# Tuning a nanobody against YaaA

The target is the S4 domain-containing protein YaaA from Bacillota.

Target sequence: MIVKIHTQYITLGQFLKLAGLISTGGQARKFIEDNKILVNGAAAQQRGKKIHPGDLVIVNKNEYTVTR

Starting nanobody (both chains numbered sequentially): QVQLQESGGGLVQSGGSLRLSCAASRNVSDFLTMGWYRQAPGNQRELVASINSSGFTSYVDSVKGRFTISRDIAENTVYLQMNSLNPEDTAVYYCKGSDFPGDQYELYWGKGTQVTVSS

Folding the sequences together gives this model.
């Protein structure tokens, strides 16, 4: 799946909303607590984690590619 | 242990077509995703197209309507059909596979195949 961004980066919280996994930014902390999230193979636990074009985000067993 | 081997690259005139193949050493439907990336000189490797284990396909905007990713499960091969090629498509094209064995995320890359589009 592809998530297109128009900025130099987005946060993990913004990614979750943009990917349709949460409806509001307020849901991000609970979602991150309840789900397995990897960014480029490393665990991601902070909603402020920066995600750049070219990054691979794994949410549980779904792979997302972030692009510009 | 996983091996990916691309083929089908070459020189083609603008407006032409090529089909790339990526032969995998195991069942292509067992990957979390498979896909094609490309890298032009001086640029970073970029996604072109992907196909997940359920057969769902995704494309970057620059290739939508011109390129088609597909797979042949019986032959353990993923294809990239490239139509209406232009010189901006000139790059080394890499096959990529990923999976999640034992909760460990794994990435696999082919060696690449050159595609050159002349004007």
């Amino acid at each position: 799946m592809i998530v297109k961004i128009h900025t130099q980066y987005i946060t993990l919280g913004q990614f979750l909303k943009l990917a349709g996994l949460i409806s509001t930014g307020g849901q991000a902390r609970k979602f991150i607590e309840d789900n397995k999230i990897l960014v480029n193979g490393a665990a991601a636990q902070q909603r402020g984690k920066k995600i750049h074009p070219g990054d691979l985000v794994i949410v549980n067993k779904n792979e997302y590619t972030v692009t510009r | 242990q996983v091996q990916l081997q691309e083929s089908g690259g070459g020189l083609v005139q603008s407006g032409g077509s090529l089909r790339l193949s990526c032969a995998a050493s195991r069942n292509v439907s067992d990957f979390l995703t498979m896909g094609w990336y490309r890298q032009a000189p001086g640029n970073q490797r970029e996604l072109v197209a992907s196909i997940n284990s359920s057969g769902f396909t995704s494309y970057v905007d620059s290739v939508k309507g011109r390129f088609t990713i597909s797979r042949d499960i019986a032959e353990n091969t993923v294809y990239l059909q490239m139509n209406s090629l232009n010189p901006e498509d000139t790059a080394v094209y890499y096959c990529k596979g990923s999976d999640f064995p034992g909760d460990q995320y794994e990435l696999y890359w082919g060696k690449g195949t050159q595609v050159t589009v002349s004007s």

Every structure here, and every gain, loss or lack of change, is estimated by computation rather than measured.

## Round 1: F56Y/S98A

The nanobody's Phe56 (CDR2) grazes target Met1, and its Ser98 (CDR3) hydrogen-bonds to target Glu63. What happens when the first gains a hydroxyl and the second loses one?

Result: The variant is a poorer predicted binder and cannot be placed reliably on the target. Alanine cannot make serine's side-chain hydrogen bond, a plausible cause, though Tyr56 may also contribute. The starting sequence remains the working design.

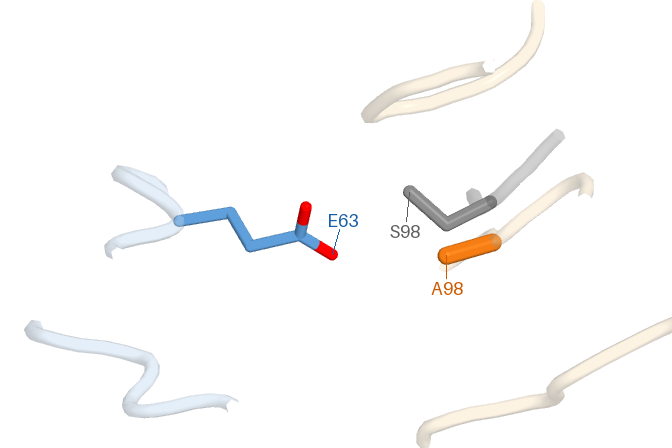
S98A beside target Glu63, with the old side chain gray, the new one orange and target residues blue. The close-ups each come from a single predicted structure, whose polar contacts are dashed; the text counts only contacts that most of the models share.

## Round 2: S58G

Ser58 in CDR2 rests against the target's Ile2. What does removing its side chain do?

Result: The score is essentially unchanged, and the mutation is not kept. Gly58 only brushes Ile2, while the nanobody's Tyr105 adds packing against target Glu63. The serine's contact appears to be worth little.

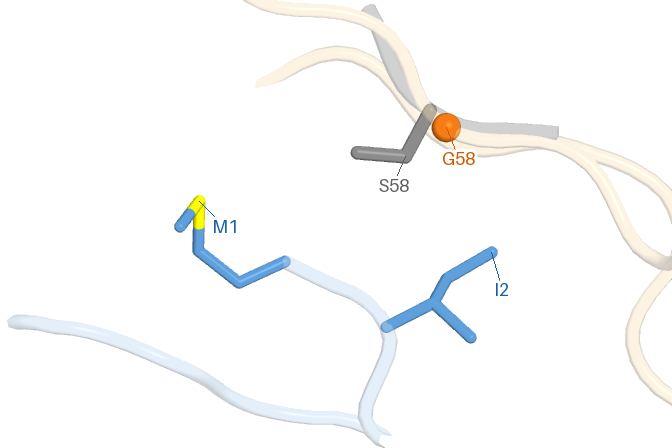
S58G with target Met1 and Ile2.

## Round 3: Y105F

Tyr105 in CDR3 lies against the target's Leu38 and Ile58 and hydrogen-bonds to its Glu63. How does the ring fare without its hydroxyl?

Result: Y105F is predicted to stabilize the complex and joins the working design. Phe105 gives up the hydrogen bond and the Leu38 contact, keeps Ile58 and reaches target Gly41. A wholly nonpolar ring may settle more comfortably on this hydrophobic patch, and Glu63 already has polar partners in the nanobody's Lys96 and Ser98.

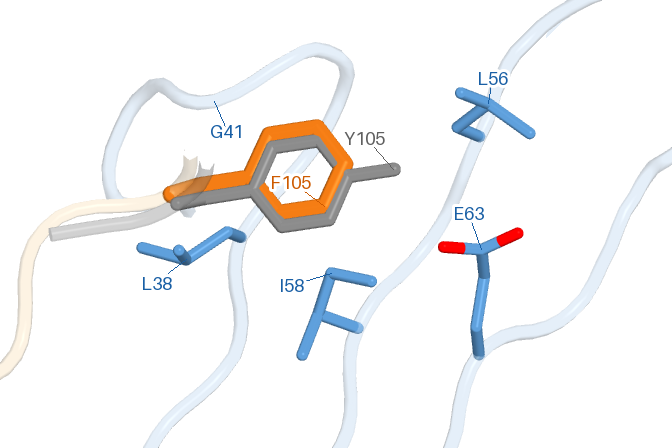
Y105F among target Leu38, Gly41, Leu56, Ile58 and Glu63.

## Round 4: L32N/S98N

Leu32 in CDR1 leans on target Lys61, and Ser98 in CDR3 hydrogen-bonds to target Glu63. How does asparagine do at both positions?

Result: The pair is far inferior by the score, yields no trustworthy binding mode and is dropped. Asn32 offers less nonpolar surface to the lysine's hydrocarbon stem, and Asn98 may be too long to reproduce serine's hydrogen bond. Either could be responsible.

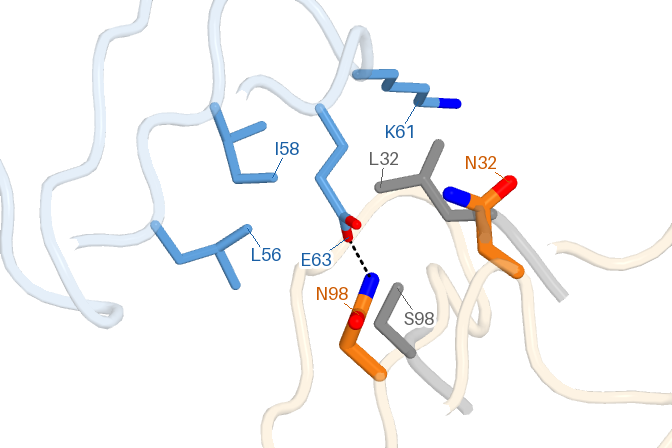
L32N/S98N near target Leu56, Ile58, Lys61 and Glu63.

## Round 5: L32I/L107Q

Leu32 meets the target's Lys61, and Leu107 in CDR3 sits against the target's Leu56. What follows when one becomes its isomer and the other turns polar?

Result: Predicted binding stays about level, so the working design stands. Ile32 only skims Lys61 and Glu63, and Gln107 only skims Leu56. Meanwhile the nanobody's Phe100 trades target Lys36 for Ile58, and Phe105 trades target Gly41 for Leu38. This shift toward hydrophobic partners may offset the looser contacts.

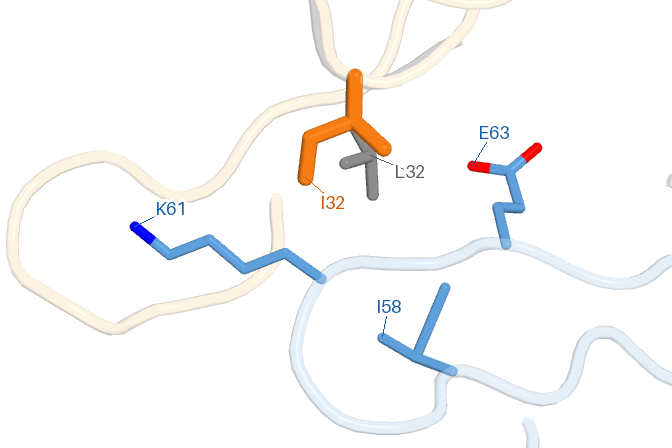
L32I with target Ile58, Lys61 and Glu63.

## Round 6: S50R/Y59P

In CDR2, Ser50 lightly touches target Met1, and Tyr59 lightly touches target Ile2. What do arginine and proline do here?

Result: They are predicted to destabilize the complex severely, leaving its arrangement uncertain, and neither is kept. Arginine may be too bulky beside the target's N-terminus, and proline, which lacks a backbone NH, could distort the nanobody's strand. Their effects cannot be separated.

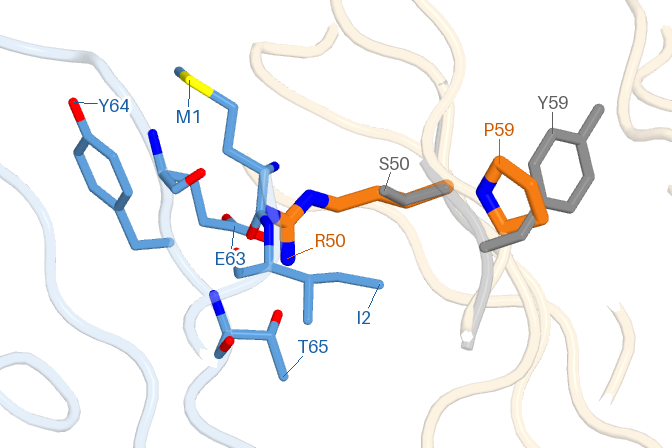
S50R/Y59P laid onto the earlier design's pose, with target Met1, Ile2, Glu63, Tyr64 and Thr65.

## Round 7: K96L

Lys96 in CDR3 forms a salt bridge with the target's Glu63. How does an uncharged leucine compare?

Result: K96L is a much poorer predicted binder, with no dependable placement on the target, so lysine stays. Leucine probably leaves the glutamate covered by the nanobody without a countercharge. Because this mutation comes alone, it is good evidence that the salt bridge matters.

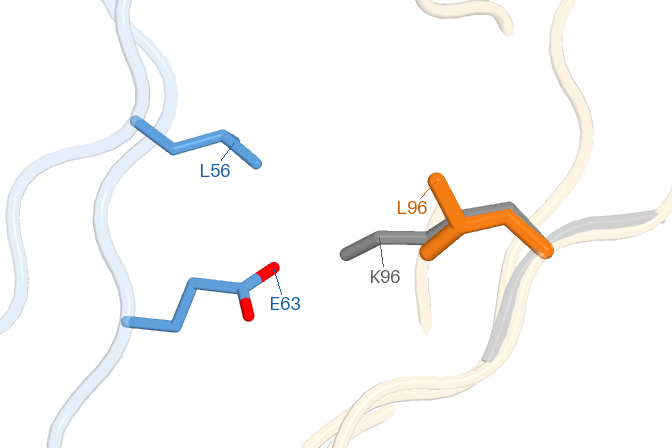
K96L laid onto the earlier design's pose, with target Leu56 and Glu63.

## Round 8: S29A

Ser29 in CDR1 makes no lasting contact with the target. Does a change to alanine register?

Result: The effect on the score is negligible, and the mutation is left out. Ala29 also stays clear of the target, as expected for a small substitution away from the interface.

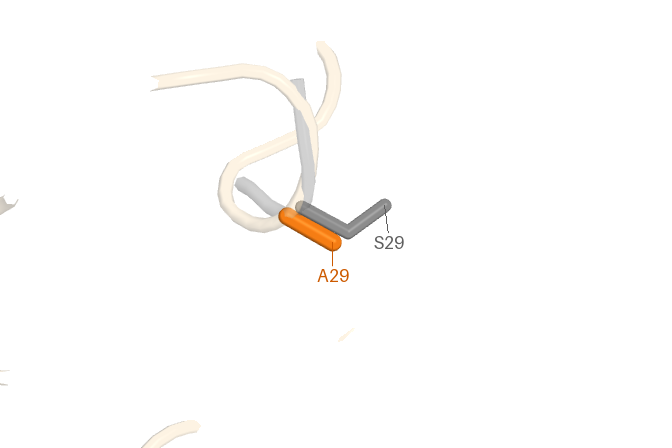
S29A, with no target residue close enough to draw.

## Round 9: L32Y/Y59F

Leu32 lies against target Lys61, while Tyr59 brushes target Ile2. What comes of adding a ring at the first and removing the hydroxyl from the second?

Result: Far inferior by the score, the variant has no convincing docked structure and is discarded. Tyrosine may crowd the space beside Lys61. That is the more drastic substitution, but Phe59 is not tested separately and cannot be cleared.

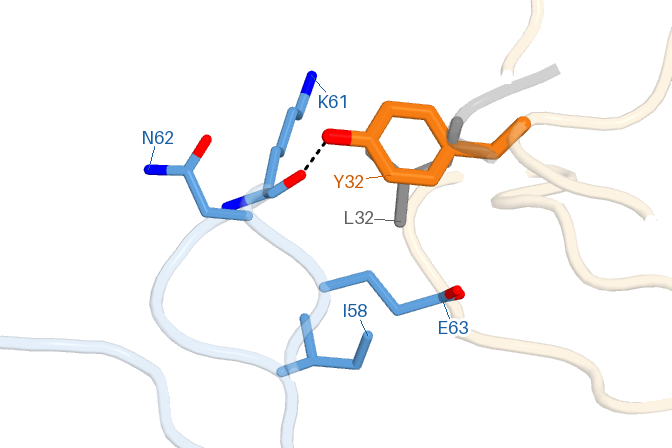
L32Y near target Ile58, Lys61, Asn62 and Glu63.

## Round 10: T33N

Thr33 in CDR1 sits against the target's Glu63. How does asparagine behave in its place?

Result: T33N gives a better predicted binder and enters the working design. Asn33 rests on the same glutamate with no new hydrogen bond, so the contacts do not explain the gain. Losing threonine's branch next to the backbone may ease the local fit.

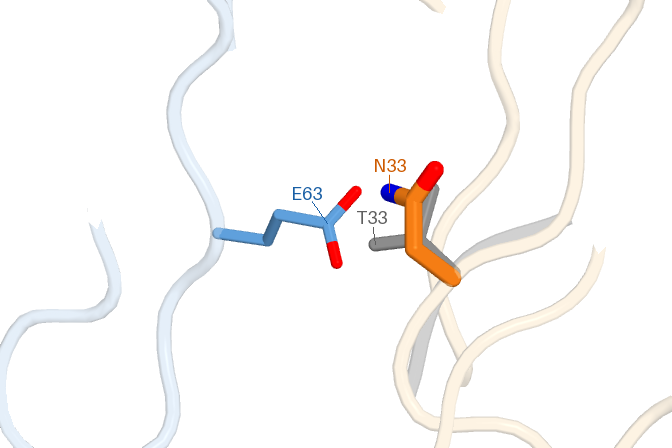
T33N next to target Glu63.

## Round 11: D103R

Asp103 in CDR3 makes only glancing contact with target Lys36. What does reversing its charge do?

Result: The reversal is predicted to destabilize the complex and is not adopted. Arg103 touches Lys36 just as lightly. Even without a salt bridge, a small acidic residue probably suits the lysine's neighborhood better than a large basic one.

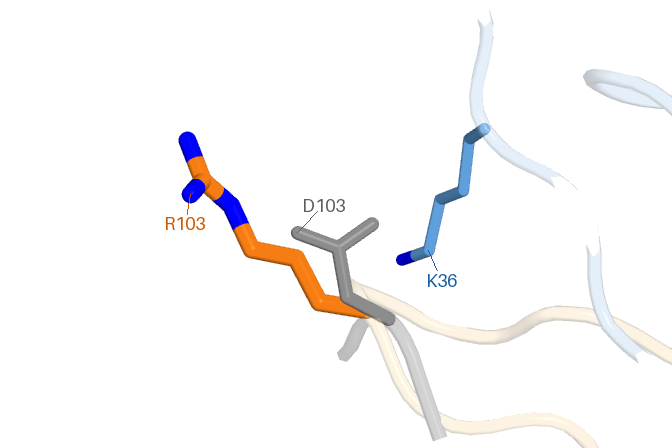
D103R with target Lys36.

## Round 12: L107Q

Leu107 makes a hydrophobic contact with the target's Leu56. How does glutamine fare as a single mutation, with Asn33 now present?

Result: This variant is inferior by the score, so leucine is retained. Gln107 hardly reaches Leu56, and Phe105 loses target Gly41, although Asn33 gains a hydrogen bond to target Glu63. The new bond apparently does not repay the lost nonpolar contact, a cost that other shifts may have masked in round 5.

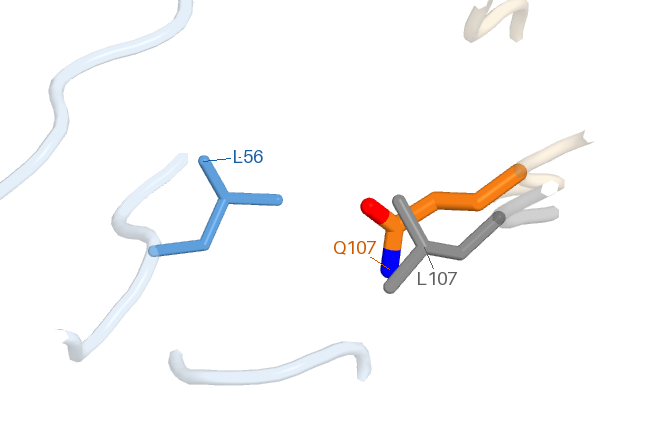
L107Q beside target Leu56.

## Round 13: F100K

Phe100 in CDR3 nestles against the target's Lys36, Leu38 and Lys61. What happens when it becomes lysine?

Result: A large destabilization is predicted, no binding mode is credible, and Phe100 stays. The ring can cover Leu38 and the hydrocarbon stems of both lysines. Its replacement likely loses that fit while bringing a positive charge close to two others.

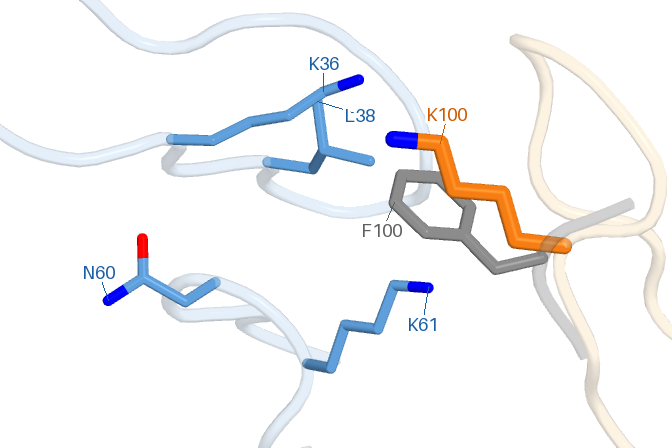
F100K laid onto the earlier design's pose, with target Lys36, Leu38, Asn60 and Lys61.

## Round 14: L32K

In the current working design, Leu32 contacts both Lys61 and Glu63 of the target. How does lysine do between these opposite charges?

Result: L32K makes a far poorer predicted binder, whose position on the target is unresolved, and it is set aside. Any attraction to Glu63 seems outweighed by repulsion from Lys61 or by the loss of a compact hydrophobic side chain.

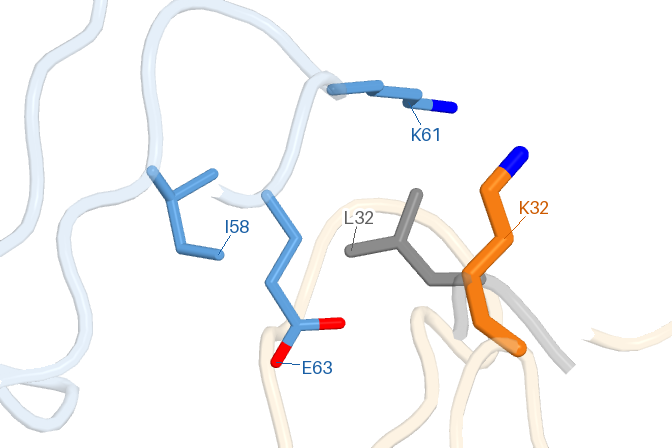
L32K near target Ile58, Lys61 and Glu63.

## Round 15: L32I/P101D

Leu32 rests on target Lys61 and Glu63, whereas Pro101 in CDR3 has no persistent target contact. What do isoleucine and aspartate bring together?

Result: The pair is superior by the score, and both mutations pass into the working design. Ile32 lightly touches target Ile58, Lys61 and Glu63, and Asp101 makes no stable contact. Phe100 gains Ile58 and Phe105 regains Leu38, while Phe56 loses its packing against target Met1. Fuller coverage of the hydrophobic patch may explain the gain, but neither mutation can be credited alone.

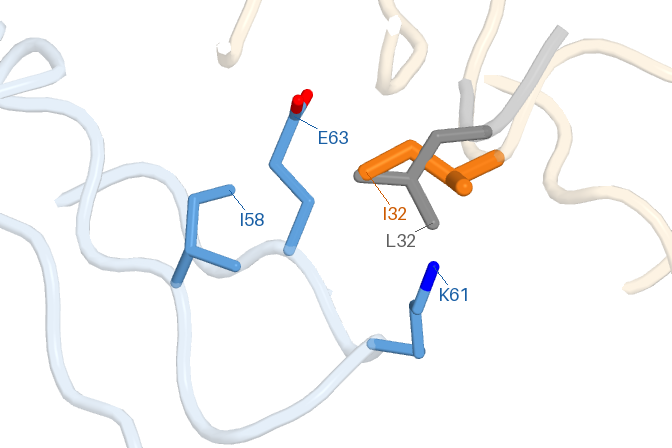
L32I with target Ile58, Lys61 and Glu63.

## Round 16: L107Q

Leu107 still lies against target Leu56. What does glutamine do now that the nanobody carries Ile32 and Asp101?

Result: Here it is predicted to destabilize the complex strongly, and leucine again stays. Gln107 merely grazes Leu56, although Phe56 recovers target Met1. Glutamine loosens the same contact in all three settings, yet the outcome ranges from neutral to severe, a spread the contacts do not explain. Ile32 evidently does not guarantee compensation.

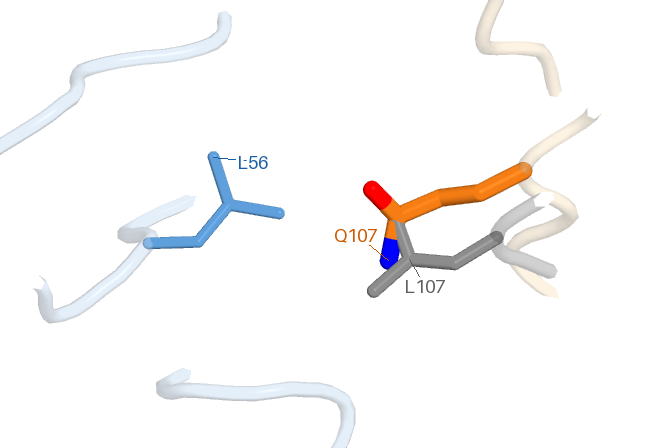
L107Q beside target Leu56.

## Round 17: D103Y

Asp103 sits at the fringe of the interface, just touching target Lys36. How does a neutral aromatic residue compare?

Result: D103Y is a much poorer predicted binder, lacks a reliable docked structure and is dropped. Like arginine earlier, tyrosine adds bulk and removes the negative charge. Either change could matter, and the faint original contact does not account for so large a loss.

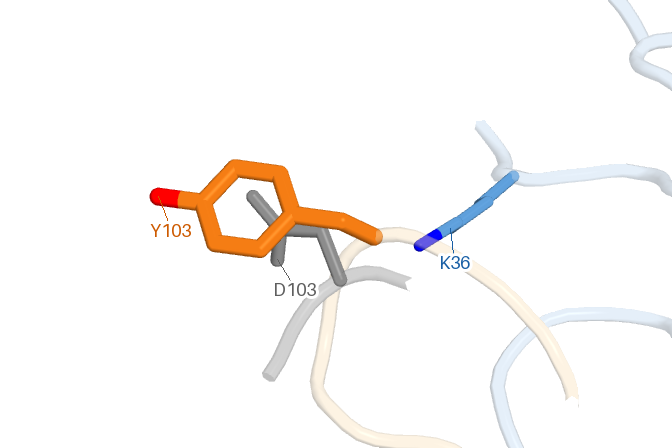
D103Y laid onto the earlier design's pose, with target Lys36.

## Round 18: N33A/E106R

Asn33 lies against target Glu63, and Glu106 in CDR3 has no consistent contact with the target. What follows from shrinking the first and reversing the charge of the second?

Result: Together they are predicted to stabilize the complex, and both are carried forward. Ala33 still meets Glu63, Arg106 forms no steady contact, and Phe56 settles back against target Met1. Position 33 evidently does not require a polar group. Arg106 might help through longer-range electrostatics, but the two contributions cannot be told apart.

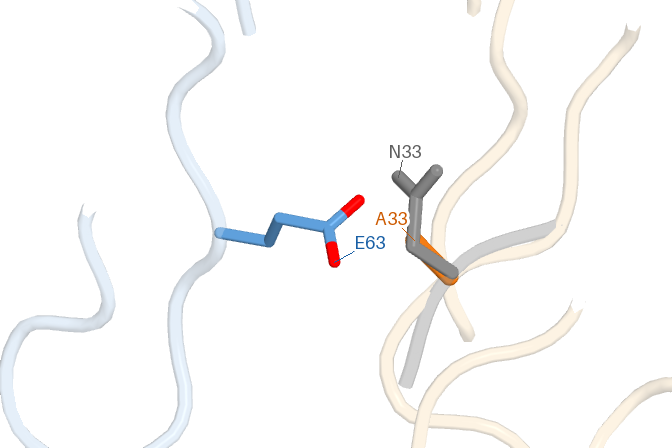
N33A next to target Glu63.

## Round 19: I32W/F56M

Ile32 brushes target Lys61 and Glu63, and Phe56 rests on target Met1. How do a large ring at the first position and a flexible chain at the second perform?

Result: The variant is far inferior by the score, cannot be positioned with confidence and is not kept. Tryptophan may overfill the site, as tyrosine may have in round 9, while methionine gives up the flat ring against Met1. Either or both may be at fault.

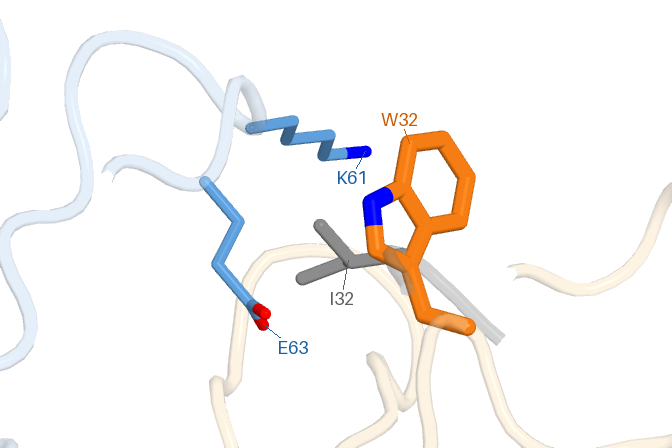
I32W with target Lys61 and Glu63.

## The final design

The best design overall comes from round 18 and differs from the start by L32I/T33A/P101D/Y105F/E106R. It is a far better predicted binder than the starting nanobody, and its interface is modelled with confidence.

Final sequence: QVQLQESGGGLVQSGGSLRLSCAASRNVSDFIAMGWYRQAPGNQRELVASINSSGFTSYVDSVKGRFTISRDIAENTVYLQMNSLNPEDTAVYYCKGSDFDGDQFRLYWGKGTQVTVSS

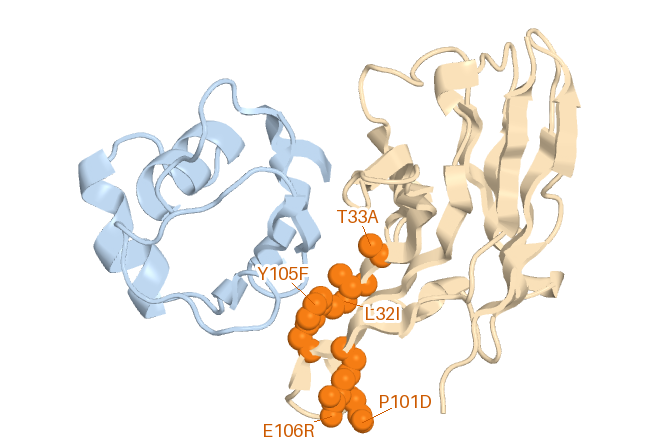
The whole final complex, with the target pale blue, the nanobody pale orange and side chains that differ from the start as orange spheres.

## What does this target want from a binder?

The predictions favor nonpolar cover for the target's strand residues Leu38, Leu56 and Ile58. CDR3 supplies it through Phe100, Phe105 and Leu107, with phenylalanine preferred to tyrosine at 105. They also favor a positive partner for target Glu63, provided by the nanobody's Lys96 and supported by a hydrogen bond from Ser98, whose role is never tested alone. Nearby, position 32 does best with leucine or isoleucine, and position 33 accepts asparagine or alanine.

At the other end of the modelled interface, the nanobody's Leu47, Phe56 and Ser58 together cover target Met1, Ile2 and Thr65, and its Asp61 forms a salt bridge with target Lys4. Ser58 appears dispensable, while Leu47 and Asp61 are untested.

The predictions disfavor removing the charge at 96, placing lysine at 32 or 100 near the target's lysines, making 107 polar, and replacing Asp103 with a bulky basic or aromatic residue. Large rings at 32 and the S50R/Y59P combination also look unfavorable, though that evidence comes only from paired mutations.